# Tuning a minibinder against a DUF7716 protein

The target was a DUF7716 domain-containing protein from Gammaproteobacteria, and the sequence used may represent a single domain. Its binding site combined aromatic side chains with many acidic ones, spread over loops, strands and helices.

Target sequence: MKGVLKEIIDQIESLEWDHFLYVARGELTLDSPVAVIEDDGVSETFEGMPYFLSVQDVQSIAENLHAQINNPGPSLILEAIKHYHANDAFIQVQG

Starting minibinder, 83 residues: SEEIERELYEELSLIAEILQIYLEEVGEPDPQLEDMLQRIRRLLELAERDPEKRERYLRIGLRSAMRKATVRQIVEDYLRRNQ

Folding the sequences together gives this model.
Amino acid sequence: MKGVLKEIIDQIESLEWDHFLYVARGELTLDSPVAVIEDDGVSETFEGMPYFLSVQDVQSIAENLHAQINNPGPSLILEAIKHYHANDAFIQVQG
Amino acid sequence: SEEIERELYEELSLIAEILQIYLEEVGEPDPQLEDMLQRIRRLLELAERDPEKRERYLRIGLRSAMRKATVRQIVEDYLRRNQ
Repeated sequence: MKGVLKEIIDQIESLEWDHFLYVARGELTLDSPVAVIEDDGVSETFEGMPYFLSVQDVQSIAENLHAQINNPGPSLILEAIKHYHANDAFIQVQG
Repeated sequence: SEEIERELYEELSLIAEILQIYLEEVGEPDPQLEDMLQRIRRLLELAERDPEKRERYLRIGLRSAMRKATVRQIVEDYLRRNQ
């Protein structure tokens, strides 16, 4: 599956849990190119895009954020994803 | 192969054990590490029950765990202490 981050965020729950996200380098936005693929689990790039996070990571991040905020929007979900990727931690919203 | 799968299983099991020991030593909630430990344990269980996907489950677990700098640091510190 290839597209942009917003499309992936809008369907997090329906993504295959054993797939991996590969995202274009640079600052991540809702329009950043992304691929979600079933691969060998060891490839560091896909079509020039580096391995970013697993679908399990993104699903855990979303689950954690939903426990903090009722009905978070895609921009906040993206912020939670970026925070986790940079800090190895779930984002903490409002305390 | 069975040999590769056994090696991957042992490696992932060791990471789970090390994370459990770390969480007990810290004595404070760490939801991101607790989530990772739970995911690893589930993958080990799936690997035991599904021979067709065993290697894939183990590689998913290892990749997910070792991508995290905090997990790598915890594992390295444990192995250094226990040489």

All structures and binding outcomes described here were computed rather than measured.

In the starting model, binder helix 2 ran from target A89 and F90, past Q56 and D57, to W17. Helix 3 faced target D18, F20, Y51 and the loop from E38 to S43, while the start of helix 4 met target D88. Each round made substitutions in the best binder so far, called the baseline.

## Round 1: D35L+R39N+R63W

Predicted affinity for the D35L+R39N+R63W variant fell sharply. In the baseline, binder D35 hydrogen-bonded to target S60, while binder R39 and R63 formed salt bridges with target D57 and D39, respectively. The variant could not be placed reliably on the target. Losing these polar interactions together may have been costly, but no single substitution could be blamed, and the starting design remained the baseline.

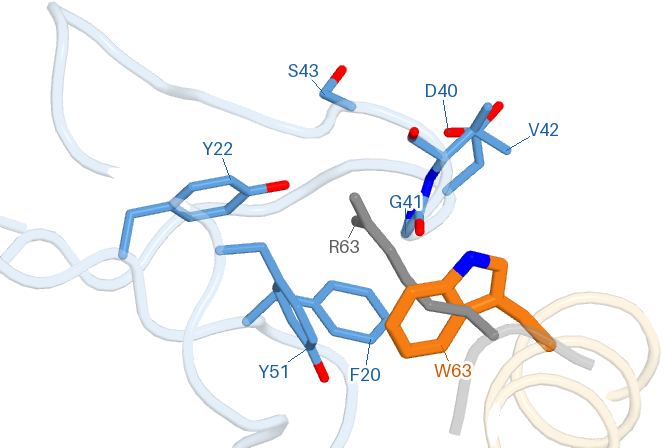
Binder R63W is shown with the old side chain in gray, the new one in orange, and target residues including F20, Y22 and Y51 in blue. Throughout, dashed lines are the polar contacts of just the one model drawn; the description keeps to bonds found in a majority of the models.

## Round 2: R67V

R67V likely disfavored complex formation by a wide margin and was dropped. Binder R67, on helix 3, had rested against target Y51 and L53 and paired with D88. Valine's lack of any polar group may have mattered here, but the variant gave no dependable model of the complex, so the cause remained open.

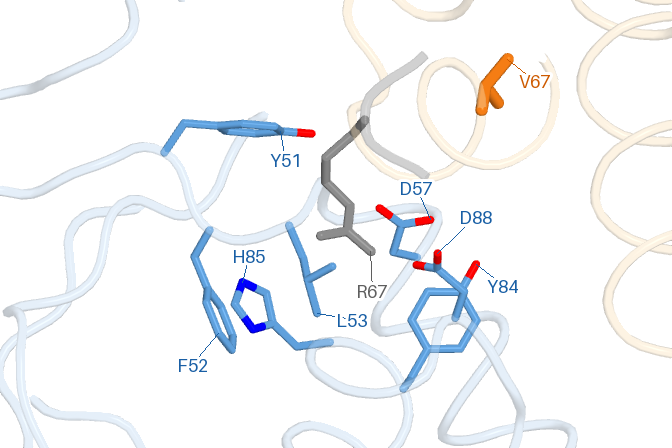
Binder R67V, overlaid on the earlier design's pose, is shown with target Y51, L53 and D88.

## Round 3: R56K

The verdict on R56K was that it was predicted to bind better, and it became the baseline. On binder helix 3, arginine had formed a salt bridge with target D18 and hydrogen bonds to the backbone of D18 and D39. Lysine gave up the backbone bonds but formed salt bridges with both D18 and E38, suggesting that its compact charged tip sat well between these acids. Elsewhere, binder P31 gained contact with target F90, and binder I60 shifted from target D18 and F20 to D39.

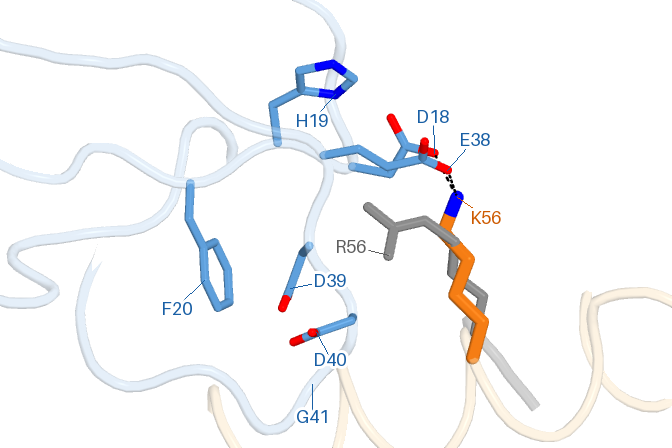
Binder R56K is shown with target D18, E38 and D39.

## Round 4: R39K

Compared with the baseline, R39K produced looser predicted binding and was not kept. Binder R39, on helix 2, had lain along target Q56 and D57, pairing with D57 and hydrogen-bonding to S54. Lysine preserved the salt bridge and found hydrogen bonds to target S60 and the Q56 backbone, but lost the S54 bond and the packing against D57. Charge alone was apparently insufficient, and arginine's broad, flat guanidinium group may have fitted this surface better.

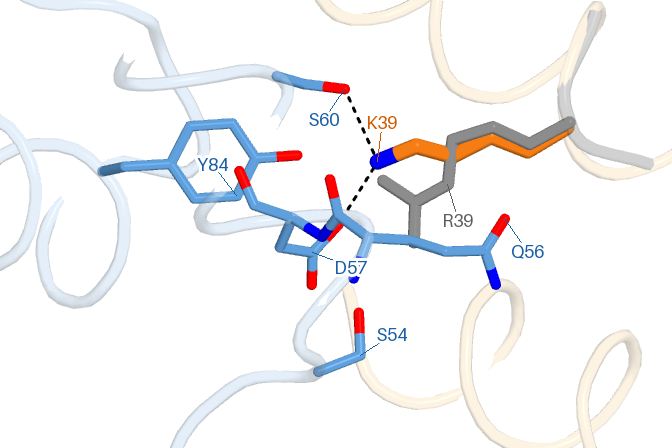
Binder R39K is shown with target S54, Q56, D57 and S60.

## Round 5: R63E

When assessed for binding, the R63E variant was predicted to hold the target about as strongly as the baseline, which stayed in place. On binder helix 3, arginine had touched target F20 and G41, paired with D39 and bonded to the S43 backbone. Glutamate simply rested against G41 and V42, while binder I60 returned to target D18 and F20. Tolerance of a charge reversal suggested that this salt bridge contributed little overall.

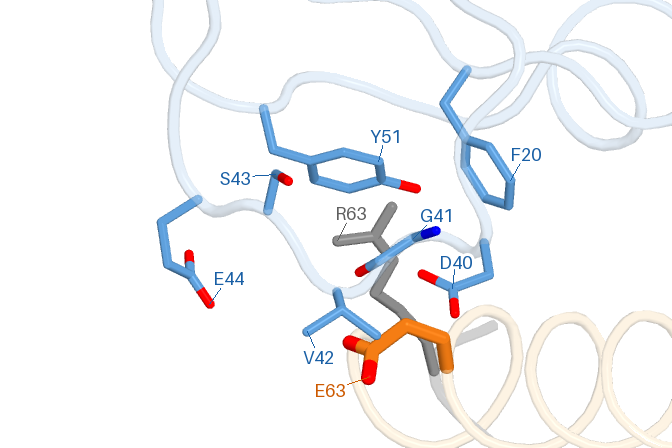
Binder R63E is shown with target F20, G41, V42 and S43.

## Round 6: Q32A

Predicted affinity for the Q32A variant rose, and the substitution joined R56K in the baseline. On binder helix 2, alanine kept glutamine's contacts with target A89 and F90 but lost its hydrogen bond to the F90 backbone. A methyl group may have suited this nonpolar patch without the cost of immobilizing a long polar side chain. Binder T70 also gained a hydrogen bond to target D88, and binder R63 reached target V42.

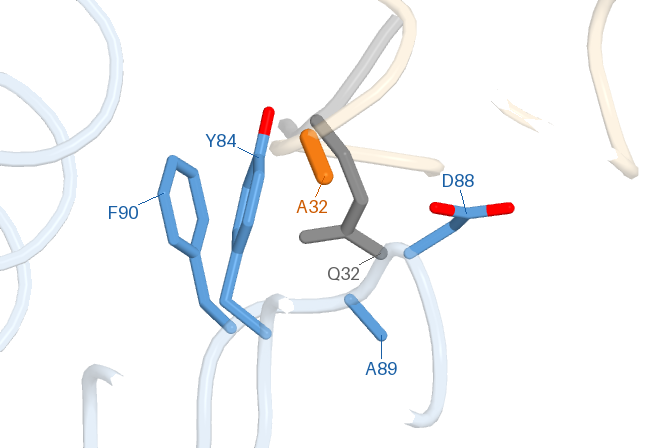
Binder Q32A is shown with target D88, A89 and F90.

## Round 7: R67Y

R67Y likely left complex formation about the same and was not adopted. In this baseline, binder R67 lay against target F20 and Y51 and hydrogen-bonded to the F52 backbone. Tyrosine retained the Y51 contact and bonded to target E44 instead, so one combination of packing and polar contact may have replaced another.

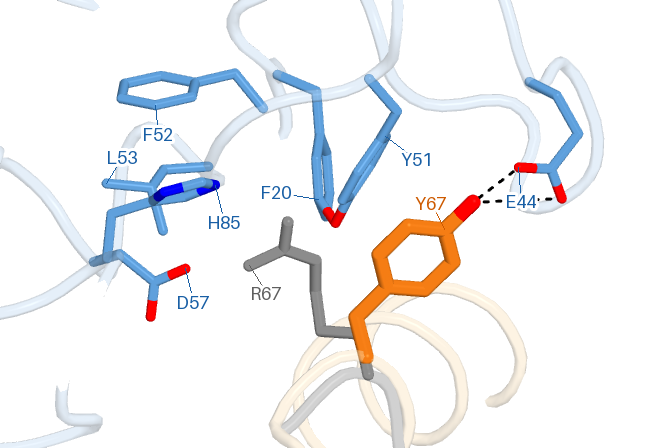
Binder R67Y is shown with target F20, E44, Y51 and F52.

## Round 8: R39A

For R39A, the prediction was much poorer binding, so arginine stayed. Alanine only grazed target Q56, losing the salt bridge to D57 and the hydrogen bond to S54. Binder R67 picked up a salt bridge with target D57, evidently without making up the loss. Together with R39K, this suggested that position 39 depended on arginine's reach and shape as well as its charge.

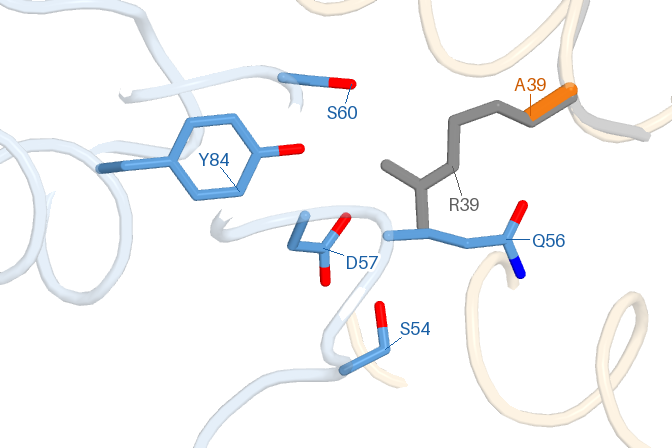
Binder R39A is shown with target S54, Q56 and D57.

## Round 9: L43P

Relative to the baseline, L43P gave far looser modelled binding and was discarded. Binder L43 had nestled against target W17, whereas proline made no lasting contact with the target. Proline also lacks the backbone amide hydrogen that a helix uses for bonding, so it may have disturbed helix 2 as well as removing a hydrophobic contact.

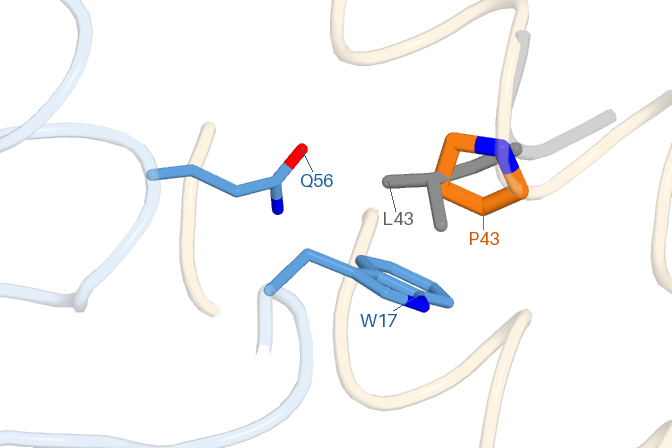
Binder L43P is shown with target W17 and Q56.

## Round 10: A32D+K56R+T70S

On assessment, A32D+K56R+T70S was predicted to bind much less strongly than the baseline and was set aside. Binder D32 bonded to the target F90 backbone but placed a charge against nonpolar A89 and F90. Binder R56 exchanged the salt bridge with target E38 for backbone bonds to D18 and D39. On helix 4, binder S70 lost the packing and hydrogen bonds that threonine had made with target D88. Each change could have contributed, and their effects could not be separated.

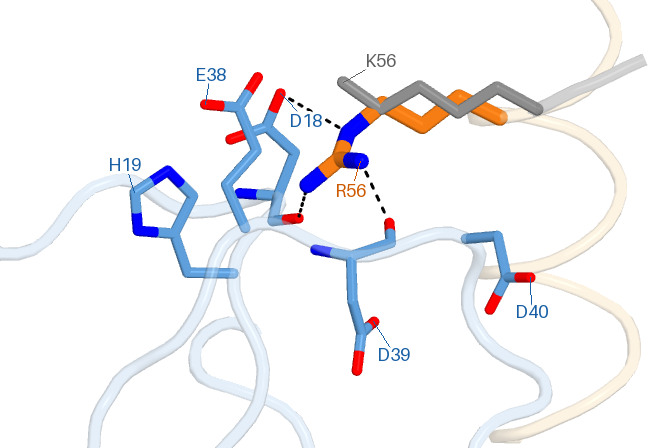
Binder K56R is shown with target D18, E38 and D39.

## Round 11: M36I+R67H+K68M

Predicted affinity for M36I+R67H+K68M stayed about level, leaving the baseline unchanged. On helix 2, binder M36 had only brushed target D57 and Y84, and isoleucine made no persistent contact. Binder H67 lost target F20 but kept Y51 and the F52 backbone bond. In the following loop, binder M68 still touched target D88 but gave up lysine's salt bridge with D57 and contact with Y84. These losses were perhaps minor, or offset by new packing such as binder I60 against target F20.

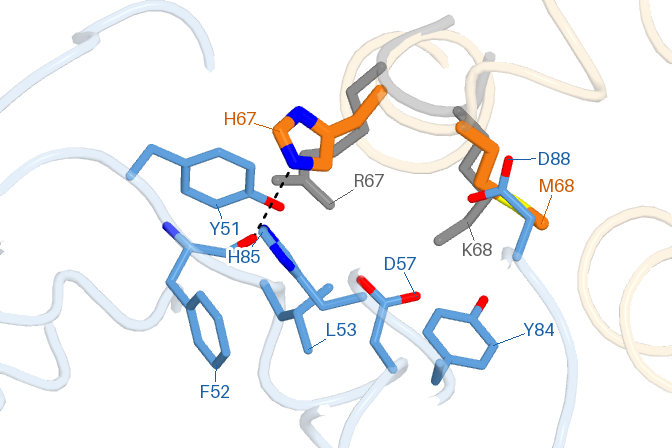
Binder R67H+K68M is shown with target Y51, F52, D57, Y84 and D88.

## Round 12: K56R+S64E+R67T

K56R+S64E+R67T likely favored complex formation, and all three substitutions entered the baseline alongside Q32A. On helix 3, binder S64 had scarcely reached target S54, whereas glutamate lay against both S54 and Q56 and hydrogen-bonded to them. Binder T67 kept only the contact with target Y51, and binder R56 again traded the target E38 salt bridge for backbone bonds. Glutamate's longer reach offered a plausible explanation, although no variant tested S64E alone.

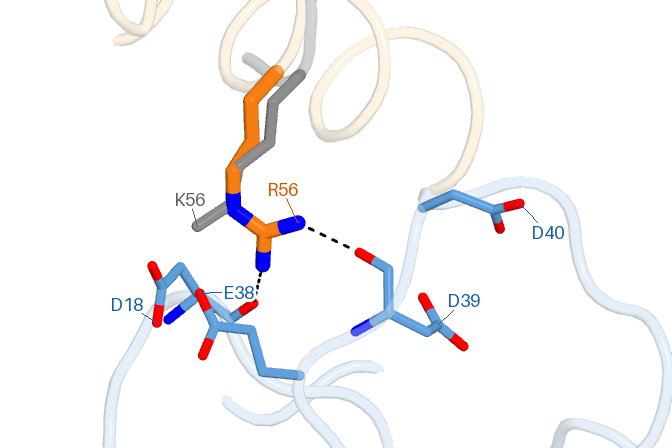
Binder K56R is shown with target D18, E38, D39 and D40.

## Round 13: K68M

The K68M variant came out about the same in predicted binding, and lysine was retained. As in round 11, methionine stayed against target D88 while losing the D57 salt bridge and the Y84 contact. Binder R39 switched a hydrogen bond from target S60 to Y84. Tested alone, the substitution suggested that the charge on this binder loop residue was dispensable.

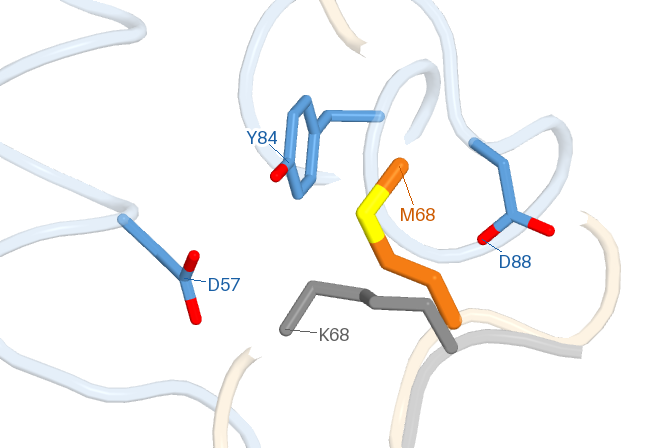
Binder K68M is shown with target D57, Y84 and D88.

## Round 14: R63I

Compared with the baseline, R63I produced roughly equivalent computed binding and was not carried forward. Binder R63 had paired with target D39 and hydrogen-bonded to Y22 and the backbone from G41 to S43. Isoleucine kept only the packing against F20 and G41, while binder R56 gained a salt bridge with target E38. An elaborate polar network can be worth little when its partners bond equally well to water, which may explain both this result and R63E.

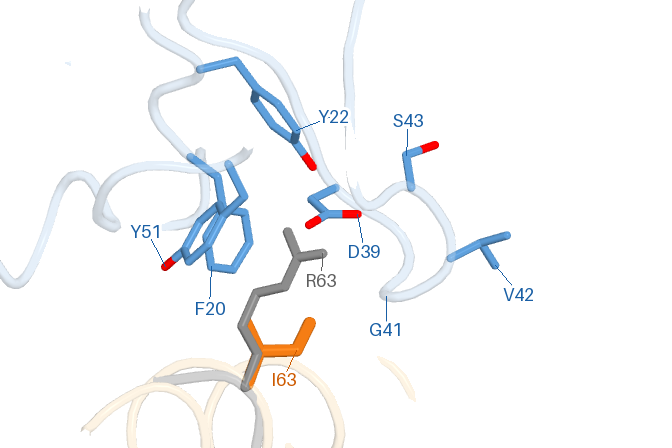
Binder R63I is shown with target F20, Y22, D39 and G41.

## Round 15: E64Y

When its binding was assessed, E64Y was predicted to hold the target far less strongly than the baseline, so glutamate stayed. Tyrosine touched target Q56 but lost the hydrogen bonds to S54 and Q56. Binder R39 also left target D57 for target E63, an acid that now lay close to the like-charged binder D35. The bulky ring may therefore have disrupted the neighboring polar contacts as well as those at its own position.

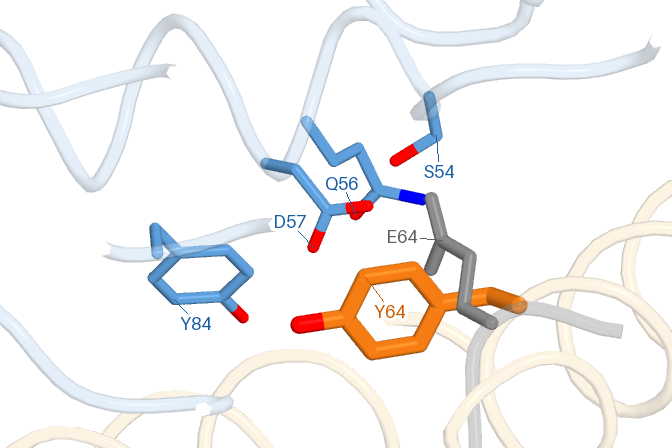
Binder E64Y is shown with target S54, Q56, D57 and Y84.

## Round 16: R42L+R59Y+K68N

Predicted affinity for R42L+R59Y+K68N dropped steeply, and the baseline stood. The binder adopted a different pose, in which L42 on helix 2 met target P33 and M49, whereas arginine had made no sustained contact. Binder Y59, on helix 3, lost a faint contact with the target loop from D40 to V42, and binder N68 lost lysine's contacts with target D57, Y84 and D88. With the whole binder repositioned, the contacts could not identify the responsible substitution.

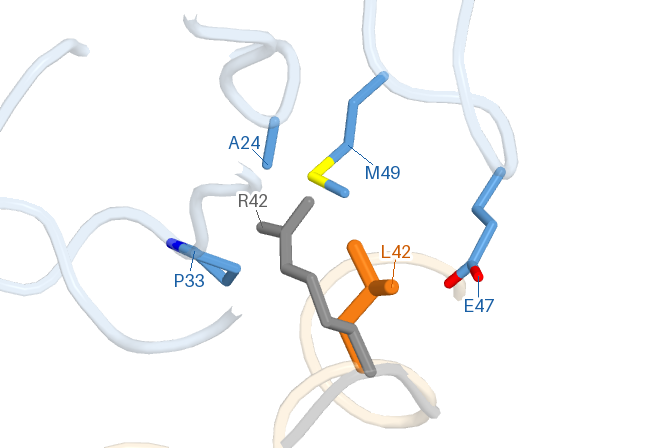
Binder R42L is shown with target P33 and M49, with the old binder overlaid on the new pose.

## The final design

The best design overall was the round 12 variant, which had a confidently modelled interface and was predicted to bind far better than the start. It carried Q32A+S64E+R67T, position 56 having returned to arginine.

Final sequence: SEEIERELYEELSLIAEILQIYLEEVGEPDPALEDMLQRIRRLLELAERDPEKRERYLRIGLREAMTKATVRQIVEDYLRRNQ

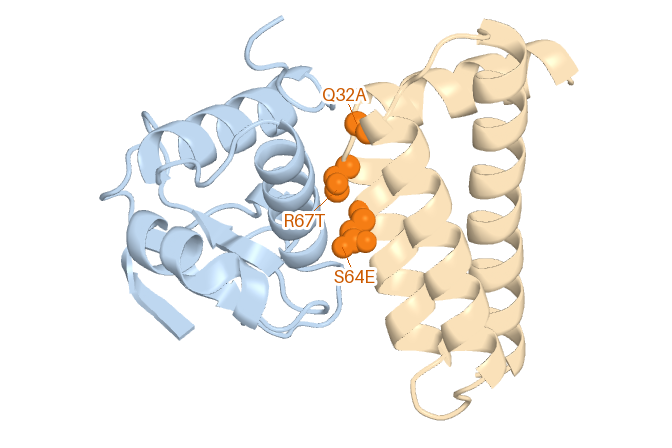
The final complex is shown with the target in pale blue, the binder in pale orange, and the side chains changed by Q32A+S64E+R67T as orange spheres.

## What this target wanted from a binder

The predictions favored a close polar fit around target S54, Q56 and D57. Arginine at binder position 39 outperformed both lysine and alanine, and glutamate at 64 did far better than bulky tyrosine. On either side, they favored nonpolar packing, with a small alanine at binder 32 against target A89 and F90, and leucine at binder 43 against target W17.

Binder position 56 met target D18 and E38 with a positive charge, and lysine was preferred in the only isolated comparison, although the best design carried arginine. That design also kept binder D35 against target S60 and binder T70 against target D88, but neither was tested alone. Binder positions 63 and 68 were more permissive than their salt bridges suggested. Position 67 accommodated tyrosine and, alongside other substitutions, histidine or threonine, all of which have a polar group and kept contact with target Y51.

The predictions argued most clearly against shortening binder R39, putting proline at 43, or placing tyrosine at 64 or valine at 67. Aspartate at 32 and tryptophan at 63 were also suspect, but appeared only in combinations.